Side-chain changes in a minibinder against a cation:proton antiporter regulatory subunit

The site on this target, the cation:proton antiporter regulatory subunit from the Terrabacteria group, poses a problem of mixed chemistry. Aliphatic side chains and a proline, contributed by helix, strand and loop, lie among charged residues and exposed backbone groups. A binder has to cover the nonpolar surface without stranding polar groups away from water.

Target sequence: MPEIEETALPGLGVRFEFRSDEGHRIGVVHHRNGRRELFVCTPADIDSAALTLQLSDDESHALADALGGSSVIESLGAIQQIAGLAIDWLPVEPGTPYVGKAIGDAEVRTRTGVSVVAVIRGDEAHPAPGTEFTFESGDLVVVVGTADGIKTVRTLLTAG

Starting binder, 78 residues: GASEFVQKLARKIKNHPDEILEEYPGMTAEEIADELKKAAKKYLEEDVEEGIITEREMIVMAEIYREIFKQMIRKVMQ

Backbone model:
């Protein structure tokens, strides 16, 4: 599995890149304005982009899907911070007090300011789960909120 | 609210996929998901006006719902 290198670009955004098996340097720049720039450098000239493309949000999603993003988890993983909120998916660990607890009883939003947007159970997505929806061990809870709020929820869902 | 609408829509995609596909004839999963996002967004906008969620939350939730709907539609198209 290739290691993705992350480089901060002050005033511009963040660059993610890796080397392919054939030696190409492949990467994406996440601009602060929300735009995505895809680049490819050939092995013959690794410091100069042979191809640079500006991608809209819709085009970025279409490309991710075409490259093999067939699972909900993989598709949501392509969603970075949008509108200044963090998005995360948090595992429900065995033996925590949340296993078997209804979402309404957990009071996640009240306690942390974080919204539970979906629960991923195996290959099945449960968007907008109702208050009676019960957490199970191994669930991935999709949340939206501040980074600090999400850290709190992660601790609640992973600590026994 | 938006949560009730999204729950009903998810159940419809799972349990009655033919009805969903007949509502959007000839459309790709991406195109259907865009339409379902628009429908959900109307309810999200009401939730913002009622103070249930913020505008920033609405923007993020709409994109998450779109991606989930798209994958659910693709699954039933297979």

All structures and effects described here are computed predictions and have not been verified by experiment.

In the starting design, binder helix 4 supplies most of the interface. Its V60, M61, I64, Y65 and I68 cover a nonpolar stretch that includes target L76, I87, V117 and P127, and its E57 pairs with target R109. Binder helix 1 lies beside target P127 and A128. Mutations always refer to the binder. Each variant is built on and compared with the running best, initially the starting design.

Variant 1 combines A10V and E63D, and there is reason to expect that binding is about as strong as before. Valine rests on target P127 just as alanine does. The shorter acid at binder position 63 exchanges target I82 for I79 and no longer sits near the like charge of target D57. Any relief of repulsion brings no evident net gain, and the starting design is retained.

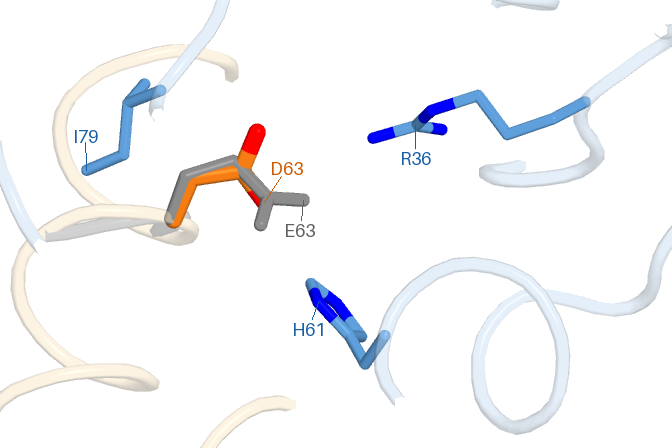
E63D near target R36, H61 and I79, with the old binder overlaid on the new pose, the old side chain gray, the new one orange and target residues blue. Each close-up shows one of several predicted models, with close polar atoms joined by dashes; the text counts only contacts that most of the models share.

If I52P and I68R are made (variant 2), the binder is predicted to bind far worse. Binder I52, in a loop, only grazes target R109, while I68 lies against target P127. The variant cannot be placed reliably on the target. A charge on a nonpolar surface and a proline that restricts the loop are both plausible causes, and neither is kept.

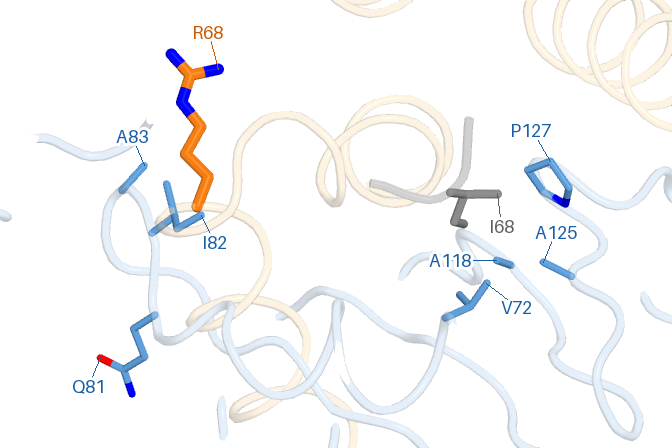
I68R overlaid on the earlier pose, near target V72, A118, A125 and P127.

For Q71W (variant 3), the predicted effect on binding is strongly favorable. The glutamine touches target S70, S71 and V72 and hydrogen-bonds to S75. The tryptophan keeps V72 and reaches target D123, E124 and A125, so its broad ring probably bridges the helix and the opposing loop and strand. The pose shifts: binder K75 gains a hydrogen bond to the backbone of target D123, binder E63 leaves target D57, and binder K70 and R74 lose their salt bridges to target D65. This variant becomes the running best.

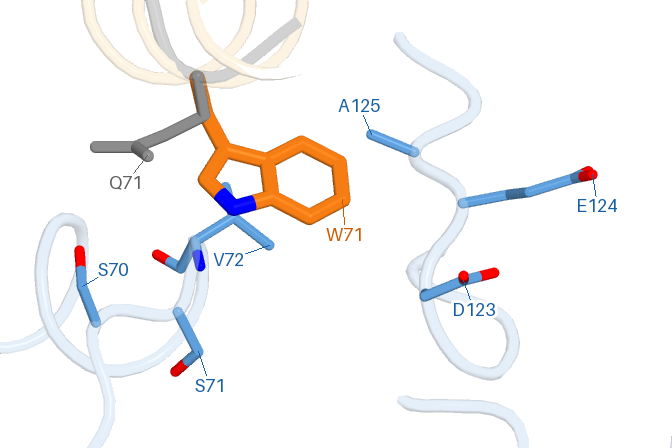
Q71W with target S70, S71, V72, D123, E124 and A125, the old binder overlaid on the new pose.

Variant 4 carries S3M, Q7R and I68M, which are expected to make binding much weaker. Binder M3 makes fuller contact with target A128 than the serine does, R7 preserves the hydrogen bond to that residue's backbone, and M68 adds target V72 and A118 to P127. Elsewhere, binder I64 loses target V142 and binder E57 its hydrogen bond to target S115. The longer side chains may disturb the seating of helix 4, but the contacts do not clearly explain so large a loss. The variant is dropped.

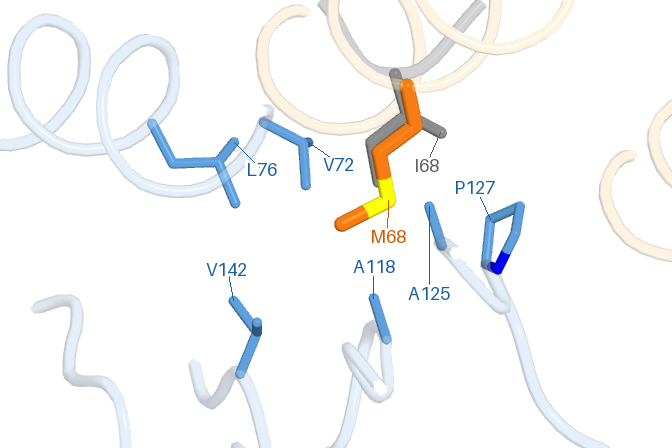
I68M among target V72, L76, A118, A125, P127 and V142.

With R56A and E63D (variant 5), the binder is predicted to bind better. The arginine lies along target A83 and L85, whereas alanine only brushes I82 and L85. Binder D63 again moves from target I82 to I79. Binder I59, I64 and E67 gain target I82, I79 and S75, respectively, although the E57 hydrogen bond to target S115 and the V60 contact with target L85 are lost. Shorter side chains may let helix 4 settle closer, but neither mutation is tested alone. Both are carried forward.

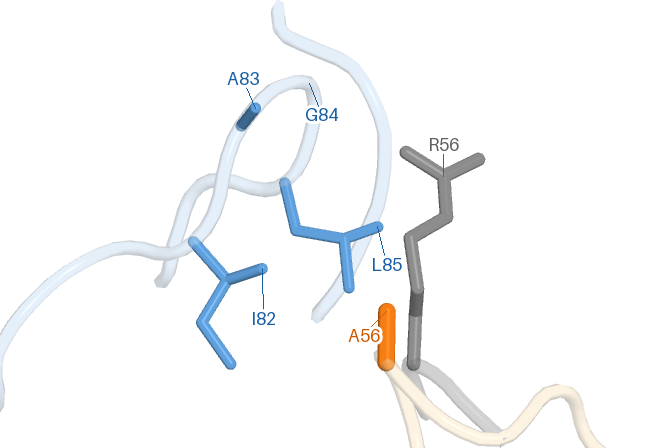
R56A beside target I82, A83, G84 and L85.

The computed effect of E67V (variant 6) on binding is essentially null. Valine keeps the glutamate's contacts with target S75 and I79 and adds L76, and binder W71 gains target I120. Binder E30, however, comes near the like charge of target D65, which may offset the added nonpolar contact. The running best is unchanged.

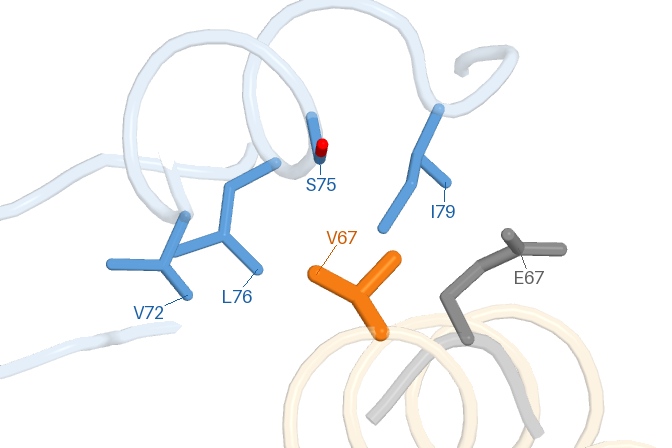
E67V with target V72, S75, L76 and I79.

There is reason to expect that V6I (variant 7) makes binding neither stronger nor weaker. Both residues lie against target P127 and A128. The extra carbon finds no new partner, which suggests that valine already covers the available surface. It is not adopted.

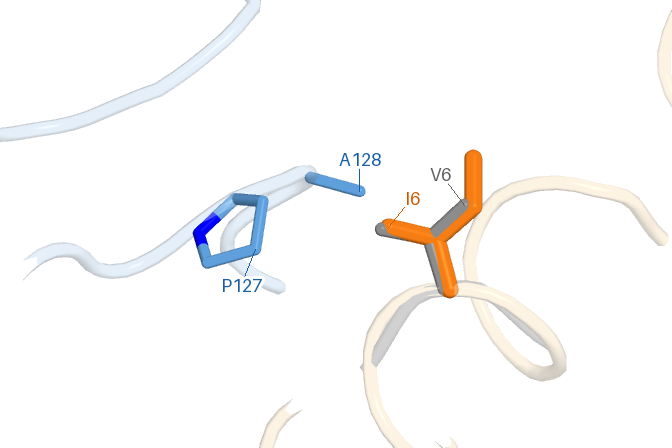
V6I with target P127 and A128, the old binder overlaid on the new pose.

If D63A, Y65A and E67S are made together (variant 8), predicted binding is far worse. In the running best, binder D63 and E67 flank target I79, and Y65 spans target V117, P127 and A128. With all of them shortened, no dependable binding arrangement emerges. Loss of the aromatic ring is a likely contributor, though its share cannot be separated. The variant is discarded.

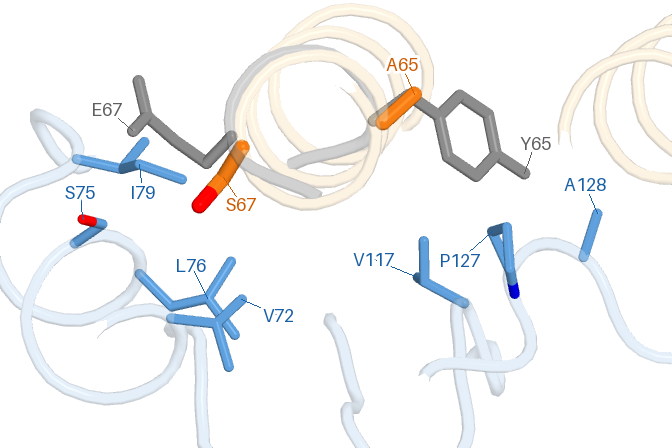
E67S and Y65A overlaid on the earlier pose, near target S75, I79, V117, P127 and A128.

The predicted effect of V60T, E67V and R74F (variant 9) is favorable. Threonine, close to valine in shape, keeps target I87 and V144 but gives up I82, which binder A56 now contacts. Binder V67 again adds target L76. Binder R74 only skims target H61, whereas F74 lies on target G68, where the lack of a side chain may let a flat ring approach the backbone. Since E67V alone is neutral, the gain presumably requires V60T, R74F or both. All three mutations enter the running best.

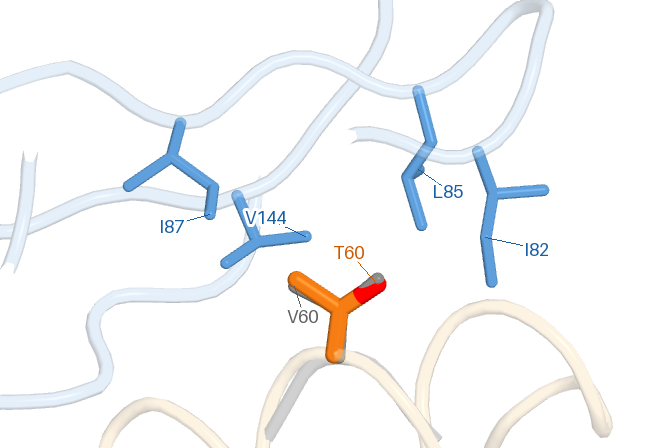
V60T with target I82, L85, I87 and V144.

Variant 10 introduces E30Q, Y65I and K75R, and binding is expected to become much weaker. E30Q removes a binder charge near target D65, Y65I removes the ring over target V117 and P127, and K75R alters a lysine that both ion-pairs with target D123 and hydrogen-bonds to its backbone. The position of this variant on the target is uncertain. Any benefit from neutralizing E30 is apparently outweighed, and the variant is set aside.

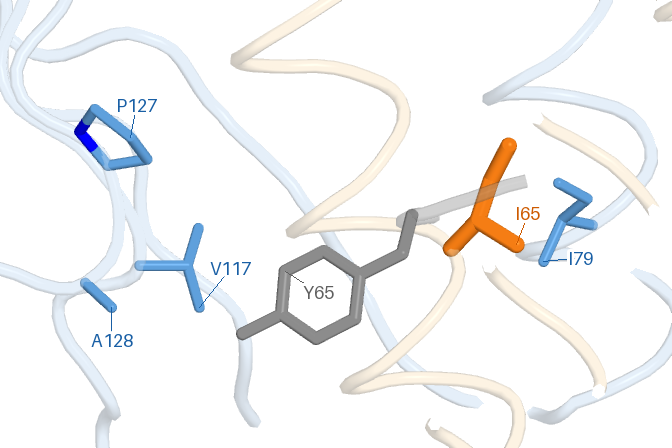
Y65I with target I79, V117, P127 and A128.

If K75Y alone is made (variant 11), the binder is predicted to bind far worse, and no reliable complex is obtained. Tyrosine cannot form the lysine's salt bridge to target D123 and is poorly shaped to reproduce its backbone hydrogen bond. This single mutation suggests that the interaction is an important anchor. The lysine stays.

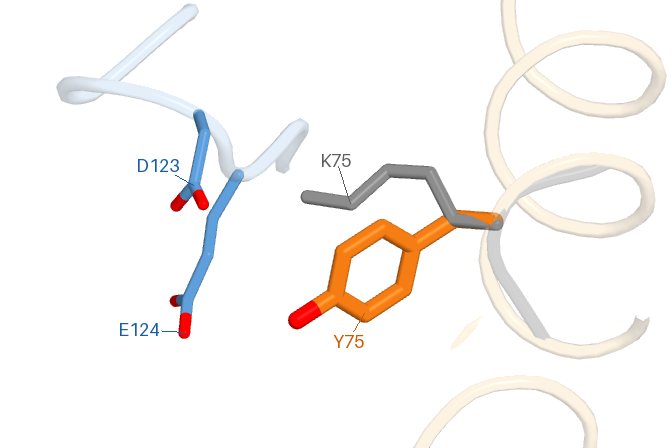
K75Y overlaid on the earlier pose, beside target D123 and E124.

For A56F with D63Y (variant 12), the computed effect is strongly unfavorable. Binder F56 contacts target L85 in place of I82. Binder Y63 keeps target I79 and adds I82, while binder I59 loses I82. The rings may crowd a region that smaller side chains already fit, and neither is retained.

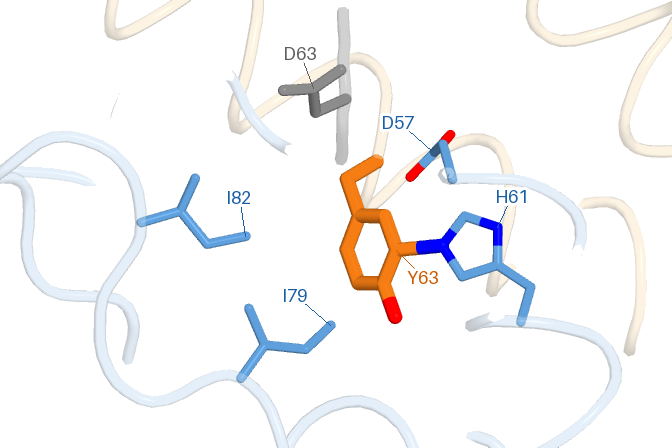
D63Y with target D57, H61, I79 and I82.

There is reason to expect that I52M (variant 13) makes binding much weaker. The backbone of binder I52 hydrogen-bonds to target R109, but the variant adopts a different pose, in which the backbone of M52 bonds to target S71. The branched isoleucine may help shape the binder's loop, although the contacts do not explain the rearrangement. The isoleucine is kept.

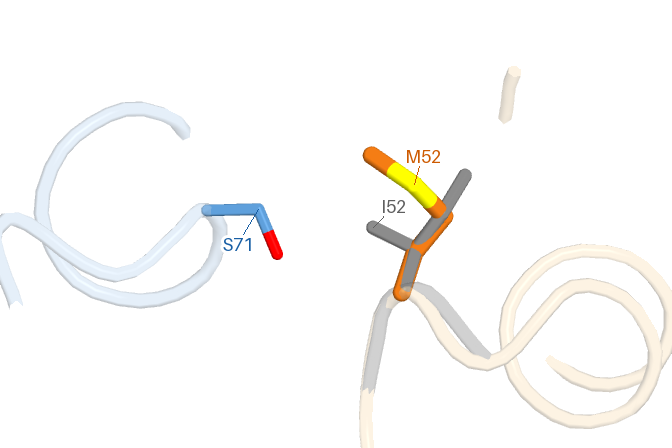
I52M with target S71, the old binder overlaid on the new pose.

With E57A and Y65L (variant 14), the binder is predicted to bind far worse. Binder E57 lies against target L85 and forms the salt bridge with target R109, while Y65 covers target V117, P127 and A128. The variant sits differently, with A57 only glancing target I120, G122 and D123, and L65 only glancing target I87 and W89. The ion pair, the ring or both probably help fix the binder's orientation. The running best stands.

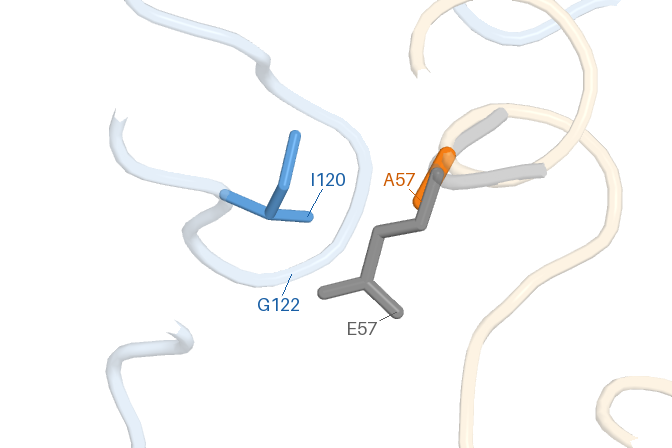
E57A with target I120 and G122, the old binder overlaid on the new pose.

The predicted effect of K14M, A56T and I64L (variant 15) is strongly unfavorable, and the docking becomes uncertain. K14M removes a salt bridge to target E124, and A56T adds bulk beside target I82. I64L moves the branch point of a side chain nested among target L76, I79, I87, V117 and V142. Such an enclosed position could be sensitive to shape, but any of these changes may be responsible. None is kept.

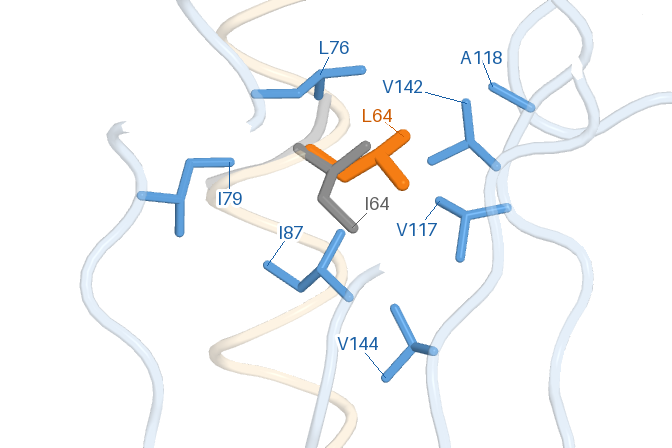
I64L overlaid on the earlier pose, among target L76, I79, I87, V117 and V142.

Variant 16 pairs V6I with K75W, and binding is expected to be much weaker. Binder I6 retains target P127 and A128. Binder W75 has no persistent partner in place of the lysine's bonds to target D123, and binder M61 loses target V117. V6I is neutral on an earlier background, so K75W is the likelier cause, in agreement with K75Y. The variant is not adopted.

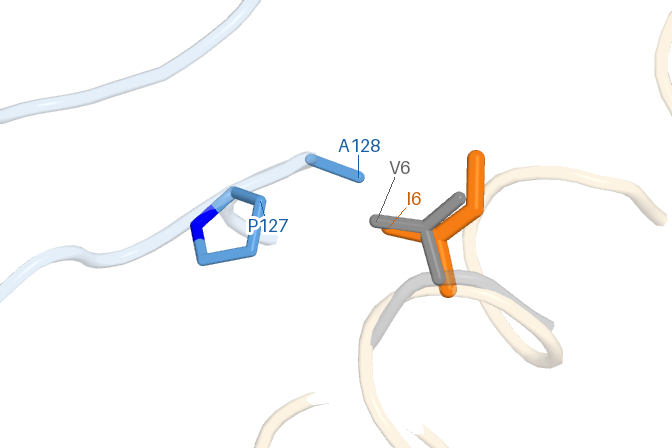
V6I beside target P127 and A128.

If A56F and T60F are made (variant 17), predicted binding is far worse. Binder F56 stays on target I82. Binder F60 keeps target V144 and spreads over I79, Q81, I82 and L85, but loses I87. Binder I64 and V67 both lose target I79, and binder E57 loses target L85. The added bulk appears to wedge neighboring side chains away from the surface, so the smaller residues remain.

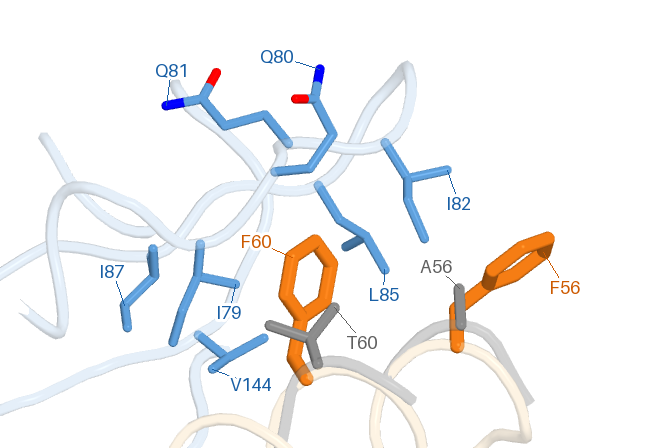
T60F and A56F with target I79, Q81, I82, L85, I87 and V144.

For Q7K, I64S and K70E (variant 18), the computed effect is strongly unfavorable, and the pose shifts. Binder K7 lacks the glutamine's hydrogen bond to the backbone of target A128. Binder S64 makes only faint contact with the nonpolar cluster that isoleucine fills. Binder K70, again paired with target D65 in the running best, becomes an acid with no stable partner, and binder M61 loses target V117. Each loss could contribute, and the variant is dropped.

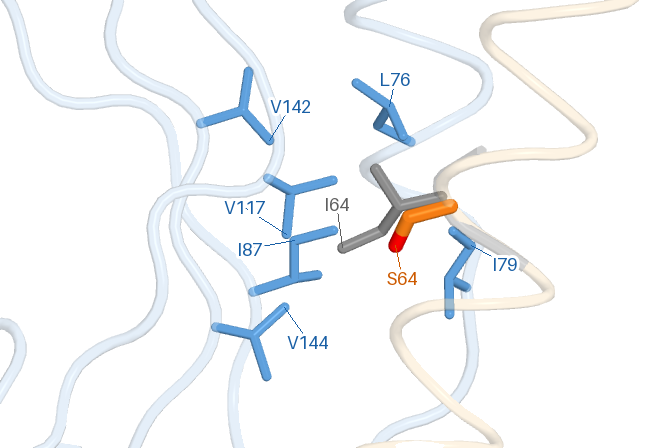
I64S among target L76, I79, I87, V117, V142 and V144.

There is reason to expect that E57G with I68V (variant 19) makes binding much weaker. Glycine removes the salt bridge to target R109 and may loosen helix 4, while valine offers less surface to target P127. No well-defined complex results, and the two effects cannot be separated. Neither mutation is kept.

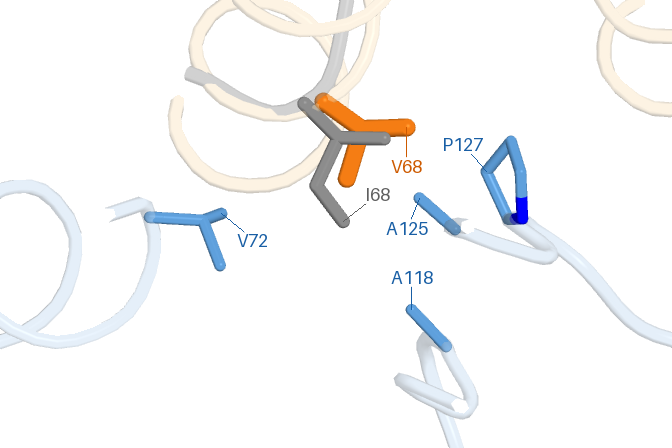
I68V overlaid on the earlier pose, near target V72, A118, A125 and P127.

The best design overall is variant 9, which differs from the start by R56A, V60T, E63D, E67V, Q71W and R74F. Its interface is modelled with confidence, and it is predicted to bind far better than the starting design.

Final sequence: GASEFVQKLARKIKNHPDEILEEYPGMTAEEIADELKKAAKKYLEEDVEEGIITEAEMITMADIYRVIFKWMIFKVMQ

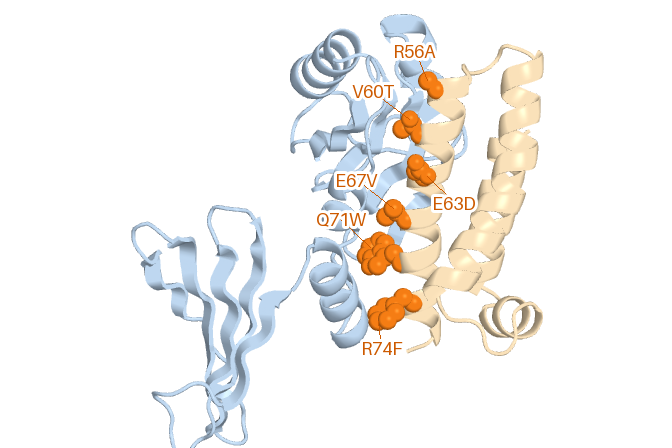
The final complex, with the target pale blue, the binder pale orange and side chains that differ from the start as orange spheres.

Against this target, the predictions favor a closely fitted helix 4 with a nonpolar center and charged anchors at either end. The clearest evidence, from single mutations, supports tryptophan at binder position 71 between target V72 and D123 to A125, lysine at 75 against target D123, and isoleucine at 52 in the loop by target R109. Evidence from combined mutations supports keeping binder I64 in the aliphatic cluster around target I87, binder Y65 and I68 over target P127, and binder E57 opposite target R109. Compact side chains are favored at binder positions 56, 60 and 63, and phenylalanine at 74 beside target G68 belongs to a favorable combination. Binder positions 6, 10 and 67 appear tolerant of the aliphatic substitutions tried.

The predictions argue against aromatic residues at binder positions 56, 60, 63 and 75, against removing the charged anchors, and against trimming the nonpolar center. Added contact seems of little value when it displaces neighbors that already fit.